# Editing a minibinder against phosphopantetheine adenylyltransferase

The target is phosphopantetheine adenylyltransferase from Bacteroidota.

Target sequence: MKIAVFPGSFDPITKGHEDIVRRALPLFDKIIVALGTNSTKSYYFSEEERLSFLKASFADDPKVEIDRFPQLTVDYCKEKGADFILRGLRNSNDFNYEVSIAMLNRDLGDGLETIFLLTAPEYSYYSSTVVREILKGNGDGALFVPDNCQQLLRDAQAKR

Starting binder sequence: MSFAEWALEELEKIVAEEGLPGYRSSYVTDDDVLVISFKGTPEEAAKLVAFILKLEEEWLKKQQ

Every structure and outcome here comes from a model's prediction, and none has been measured in an experiment.

## Round 1: Leu34 to Tyr, Ala45 to Asp, Ile52 to Leu

On the binder's second strand, Leu34 pairs backbones with target Leu118. On its second helix, Ala45 grazes target Leu104 and Leu108, and Ile52 rests against target Leu89 and Leu118.

With these edits, predicted binding goes down sharply. The model cannot place the binder reliably, so no contacts reveal which edit is responsible. The starting design stays.

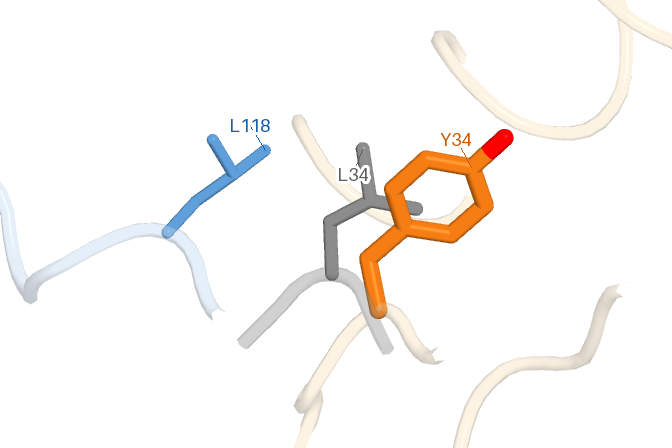
Leu34 to Tyr beside target Leu118, with the old side chain in gray, the new one in orange and the target in blue. Throughout, dashed lines are the polar contacts of just the one model drawn; some don't hold up in repeat predictions, and the text doesn't count them.

## Round 2: Ser37 to Gly, Lys39 to Arg, Glu56 to Leu

The binder's strand residue Ser37 hydrogen-bonds to target Glu113, loop residue Lys39 touches target Gly111, and helix residue Glu56 meets target Arg90 and Pro121.

With all three present, the binder's hold is expected to loosen greatly. No dependable arrangement emerges. Glycine may make the strand too flexible, though either other edit could matter. None is kept.

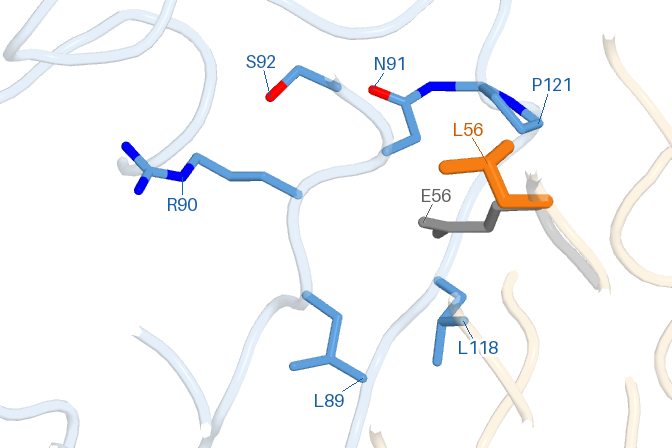
Glu56 to Leu, overlaid on the earlier pose, near target Arg90, Asn91 and Pro121.

## Round 3: Phe3 to Tyr, Ile52 to Leu

Phe3, on the binder's first helix, lies along target Leu118 through Pro121. Binder Ile52 touches target Leu89 and Leu118.

Next to the starting design, this variant is predicted to bind better, and it becomes the best design so far. Tyr3 covers target Thr119 through Pro121, while Leu52 keeps both partners. Binder Val33, Leu34 and Leu53 gain packing against target Thr119, Leu118 and Leu89, respectively. That suggests a snugger overall fit, which neither edit can claim alone.

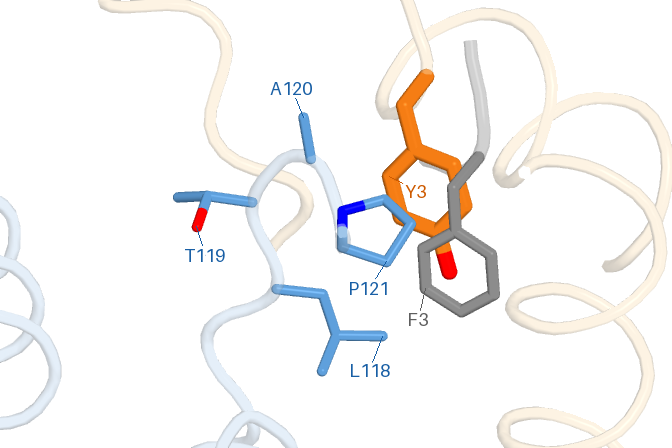
Phe3 to Tyr beside target Leu118, Thr119, Ala120 and Pro121.

## Round 4: Phe38 to Ile

The binder's strand residue Phe38 pairs backbones with target Thr114 and leans on target Phe116.

Per the model, binding moves downward from the best design so far. Ile38 keeps the backbone bond but loses target Phe116, suggesting that an aromatic ring fills this space better. Phe38 stays.

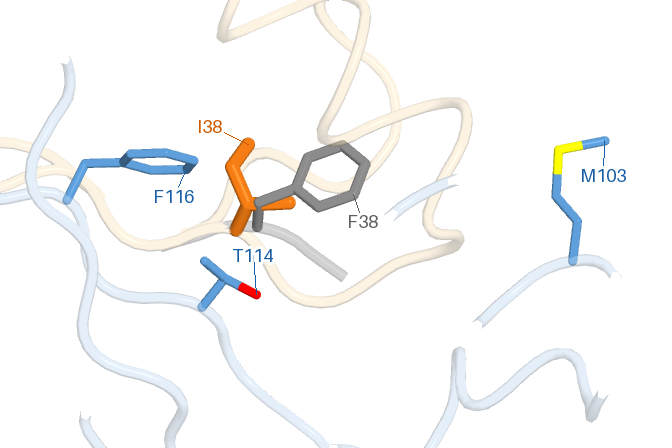
Phe38 to Ile near target Met103, Thr114 and Phe116.

## Round 5: Leu52 to Ile, Trp59 to Phe

On the binder's second helix, Leu52 touches target Leu89 and Leu118. Trp59 rests on target Pro121 and hydrogen-bonds to target Glu122.

For this binder, the pair hinders predicted binding and is dropped. Ile52 keeps the same partners, but Phe59 makes no lasting contact. Losing tryptophan's larger ring and hydrogen-bond donor is a plausible cause, although the edits are not separated.

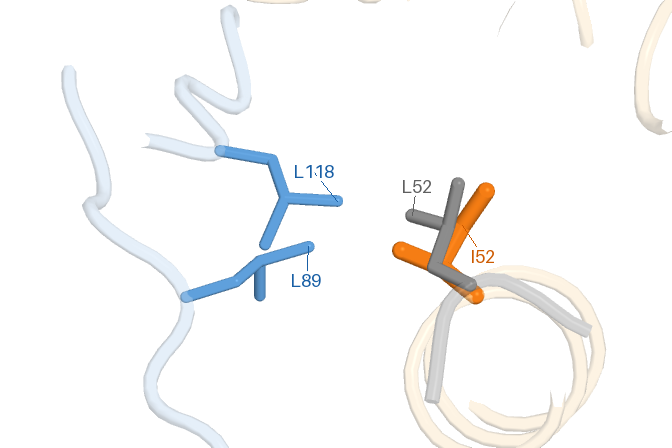
Leu52 to Ile beside target Leu89 and Leu118.

## Round 6: Ala4 to Ile

Ala4, on the binder's first helix, has no consistent contact with the target.

What happens to predicted binding is that it goes up. Ile4 reaches target Leu118, Thr119 and Ala120, while some nearby contacts rearrange. The larger hydrophobic side chain probably covers surface that alanine cannot reach. The edit is carried forward.

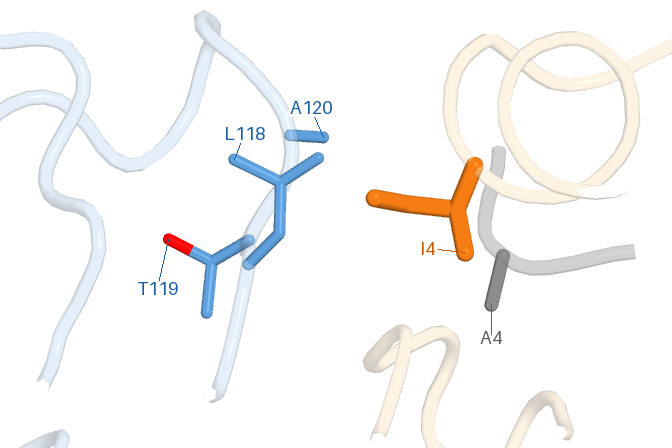
Ala4 to Ile beside target Leu118, Thr119 and Ala120.

## Round 7: Asp31 to Glu, Val33 to Met, Phe38 to Val

The binder's loop residue Asp31 forms a salt bridge and a backbone hydrogen bond with target Arg23. On the strand, Val33 touches target Arg23, Leu117 and Thr119, and Phe38 meets target Thr114 and Phe116.

With these edits in place, the modelled hold loosens greatly. Glu31 loses the salt bridge and Met33 loses target Thr119, while Val38 keeps both partners. The longer side chains may fit poorly around target Arg23. All three are dropped.

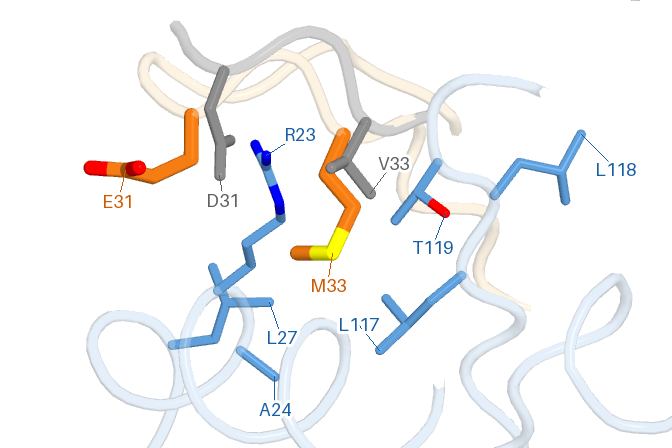
Val33 to Met and Asp31 to Glu near target Arg23, Leu117 and Thr119.

## Round 8: Lys39 to Ile, Glu56 to Asn

Binder Lys39 lies against target Gly111 and Leu112, while Glu56 now only brushes target Asn91 and Pro121.

Next to the best design so far, this variant is predicted to bind far worse and is set aside. It has no reliable placement. Both edits remove a charge, but the contacts do not explain so large a loss.

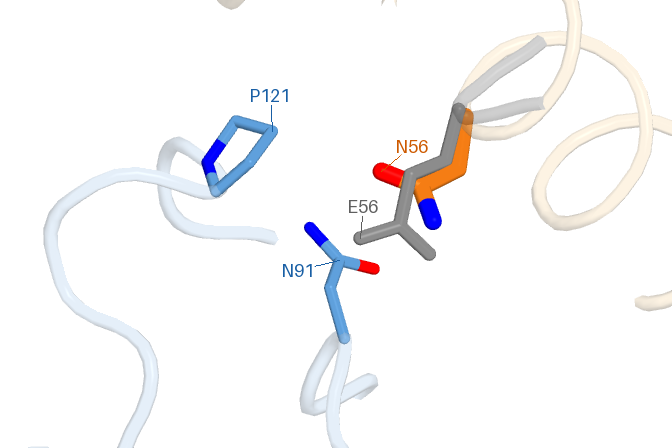
Glu56 to Asn, overlaid on the earlier pose, near target Asn91 and Pro121.

## Round 9: Tyr3 to Leu

Binder Tyr3 spans target Leu118, Ala120 and Pro121.

Per the model, binding moves steeply downward. Leu3 reaches only target Pro121, and binder Ile4 and Leu60 lose contacts too. A broad, flat ring seems to help seat both helices against this target loop, so Tyr3 stays.

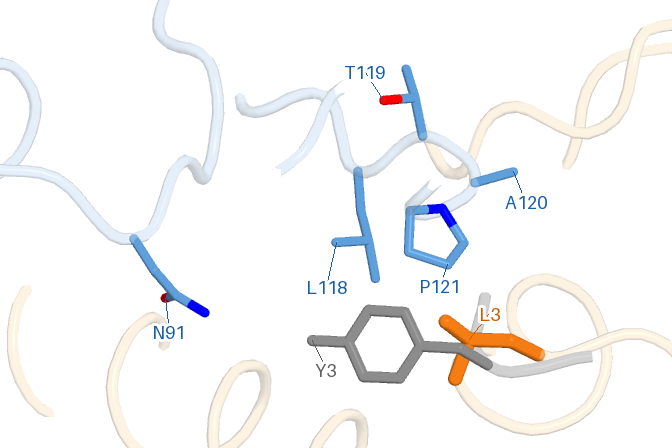
Tyr3 to Leu near target Leu118, Ala120 and Pro121.

## Round 10: Tyr3 to Val, Thr41 to Trp, Ala50 to Thr

Binder Tyr3 covers target Leu118, Ala120 and Pro121, loop residue Thr41 grazes target Leu108, and helix residue Ala50 touches target Tyr97.

For this binder, the trio greatly hinders predicted binding and is discarded. The binder shifts, with Trp41 settling among target residues including Ile85, Phe95 and Met103, while Val3 and Thr50 lose steady contact. The new packing apparently cannot make up for what is disturbed.

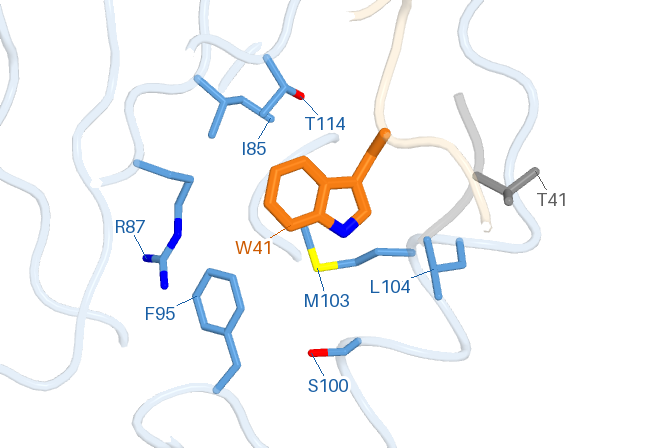
Thr41 to Trp, with the old binder overlaid on the new pose, near target Ile85, Phe95 and Met103.

## Round 11: Leu34 to Phe

Binder Leu34 meets target Leu118 through both packing and a backbone hydrogen bond.

With phenylalanine there, predicted binding goes down sharply, and the model finds no convincing complex. Together with the tyrosine in round 1, this suggests that an aromatic ring is too bulky here. Leu34 stays.

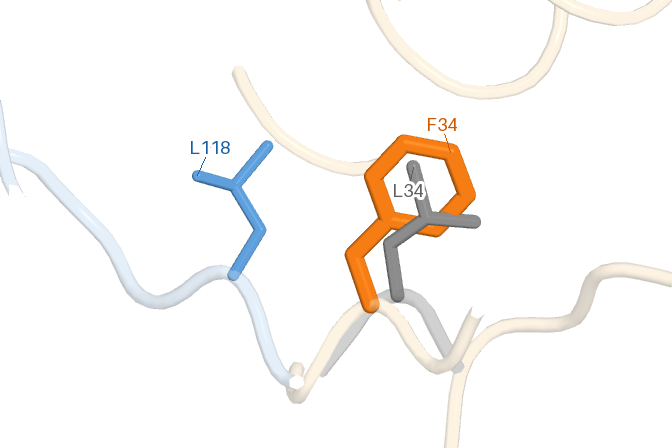
Leu34 to Phe beside target Leu118.

## Round 12: Ile36 to Phe, Glu56 to Ser

The binder's strand residue Ile36 pairs backbones with target Phe116, and Glu56 skims target Asn91 and Pro121.

Provided both edits are present, the hold is predicted to loosen greatly. The binder's position becomes uncertain. A ring might crowd the paired strands, or serine might weaken the helix. Neither edit is kept.

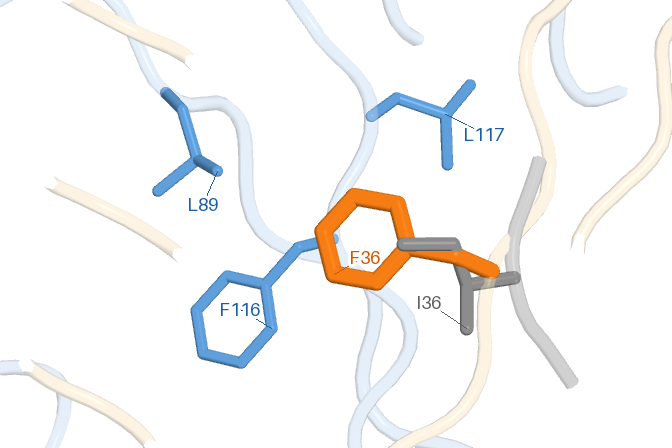
Ile36 to Phe near target Leu89, Phe116 and Leu117.

## Round 13: Pro42 to Trp

Pro42, at the start of the binder's second helix, touches target Asn105 and Leu108.

Next to the best design so far, the variant is computed to bind far worse. Trp42 adds target Arg87, Ile101 and Arg106 as partners, but binder Ile4, Arg24 and Lys39 lose contacts. Its bulk may strain the wider fit, or the helix may miss proline's rigidity. Pro42 stays.

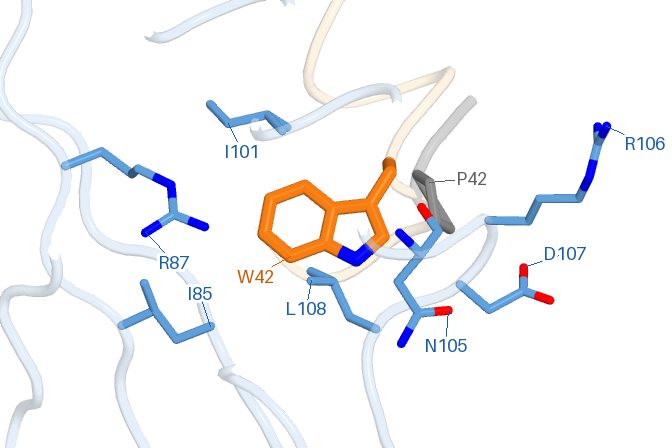
Pro42 to Trp among target Arg87, Ile101, Asn105, Arg106 and Leu108.

## Round 14: Ala7 to Ile, Ser37 to Arg, Leu52 to Val

Ala7, on the binder's first helix, grazes target Leu118. Binder Ser37 hydrogen-bonds to target Glu113, and Leu52 touches target Leu89.

Per the model, binding moves upward, and all three edits join the best design so far. Arg37 forms a salt bridge with target Glu113 and lies against target Ile115. Ile7 and Val52 contact much what their predecessors did, while binder Leu53 gains target Leu89 and Arg90. Arginine's charge and reach offer a likely explanation, though its effect is not isolated.

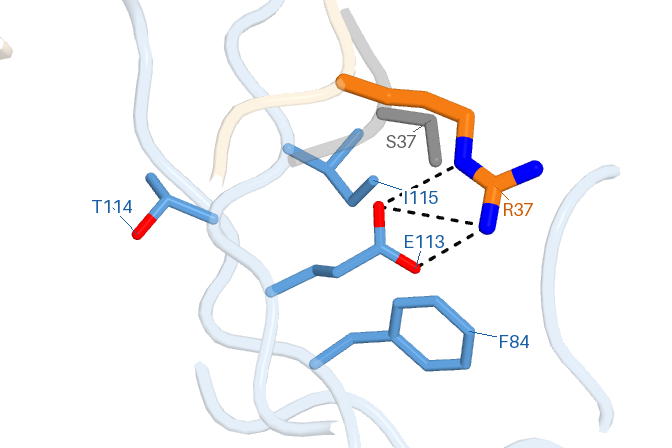
Ser37 to Arg near target Phe84, Glu113 and Ile115.

## Round 15: Tyr3 to Lys, Val33 to Glu, Gly40 to Leu

Binder Tyr3 covers target Leu118, Ala120 and Pro121, and Val33 meets target Arg23, Leu117 and Thr119. The binder's loop residue Gly40 brushes target Leu108.

For this binder, the combination severely hinders predicted binding and is dropped. No trustworthy complex emerges. Putting charges into two largely nonpolar contacts may be costly, as may losing the loop's flexible glycine.

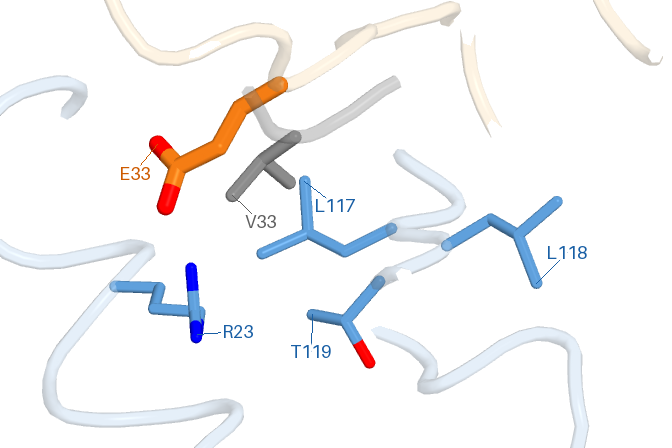
Val33 to Glu, overlaid on the earlier pose, near target Arg23, Leu117 and Thr119.

## Round 16: Arg37 to Lys, Glu56 to Asp

Both binder residues now form salt bridges, Arg37 with target Glu113 and Glu56 with target Arg90.

What happens to predicted binding is that it goes down. Asp56 keeps its bridge, whereas Lys37 touches target Glu113 and Ile115 without forming one. Arginine's broad charged tip may suit this site better, although the shorter acid could also contribute. Neither edit is kept.

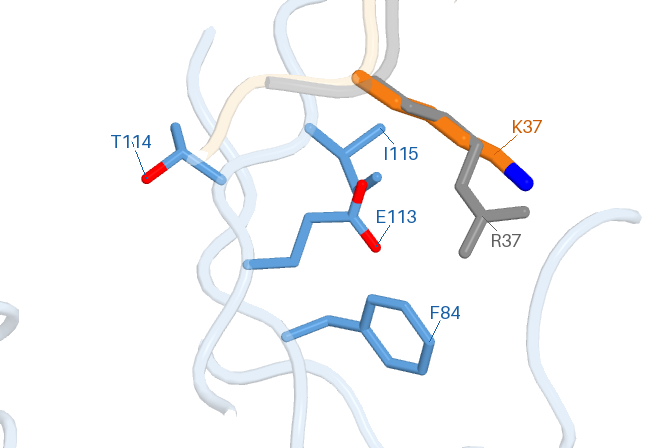
Arg37 to Lys beside target Glu113 and Ile115.

## Round 17: Arg37 to Lys, Ala45 to Val, Val49 to Ser

Binder Arg37 engages target Glu113 and Ile115. On the second helix, Ala45 skims target Phe116, and Val49 nestles against target Leu89, Ser92 and Phe116.

With these edits present, the hold is expected to loosen greatly, so they are discarded. The model cannot settle on a placement. A small, polar serine probably suits this hydrophobic patch poorly, but the other edits may share the blame.

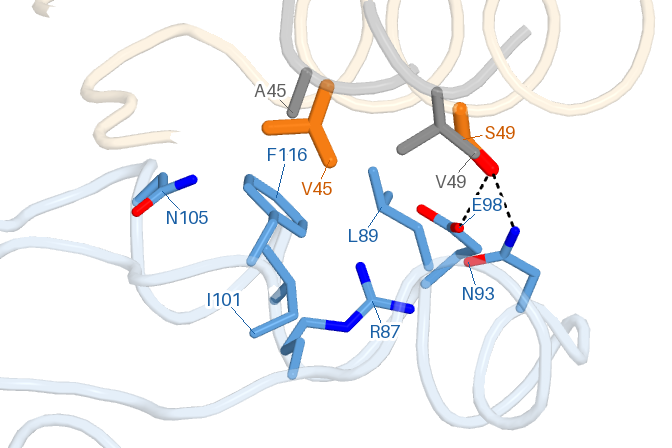
Val49 to Ser and Ala45 to Val near target Leu89, Ile101 and Phe116.

## Round 18: Ile4 to Glu, Arg37 to Lys

Binder Ile4 rests on target Leu118 and Thr119, and Arg37 engages target Glu113 and Ile115.

Next to the best design so far, this variant is predicted to bind far worse and is dropped. Glu4 trades that packing for a hydrogen bond to the backbone of target Ala120. Lys37 again forms no salt bridge, though binder Arg24 gains one with target Glu113. The steeper fall than in round 16 suggests that hydrophobic contact at position 4 matters.

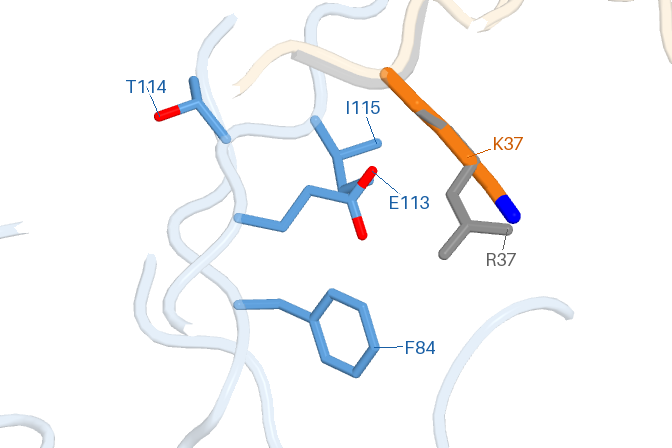
Arg37 to Lys near target Phe84, Glu113, Thr114 and Ile115.

## The resulting design

The overall best comes from round 14 and is predicted to bind far better than the start. Its net edits are Phe3 to Tyr, Ala4 to Ile, Ala7 to Ile, Ser37 to Arg and Ile52 to Val.

Final sequence: MSYIEWILEELEKIVAEEGLPGYRSSYVTDDDVLVIRFKGTPEEAAKLVAFVLKLEEEWLKKQQ

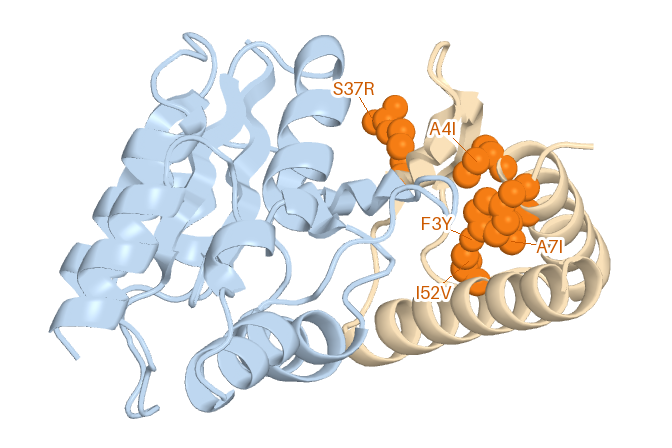
The final complex, with the target in pale blue, the binder in pale orange and the side chains that differ from the start as orange spheres.

## What this target wants from a binder

The predictions favor a binder strand whose positions 34, 36 and 38 pair backbones with target Leu118, Phe116 and Thr114. They favor leucine at 34 and phenylalanine at 38, each supported by a single edit. Combined edits also point to isoleucine at 36, arginine at 37 facing target Glu113, and aspartate at 31 and valine at 33 beside target Arg23.

On the binder's first helix, the predictions favor an aromatic ring at 3 and a hydrophobic side chain such as isoleucine at 4, together covering target Leu118 through Pro121. On the second helix, the best design sets nonpolar residues at 48, 49, 52 and 53 against the patch around target Leu89 and Phe116, pairs Glu56 with target Arg90, and retains Pro42 and Trp59.

The predictions argue against an aromatic ring at 34, a non-aromatic residue at 3 or 38, and tryptophan at 42. With less certainty, because those edits come in groups, they disfavor a charge at 4 or 33, lysine at 37, tryptophan at 41 and serine at 49. Extra contacts from one bulky side chain are not enough to improve predicted binding when the rest of the interface gives way.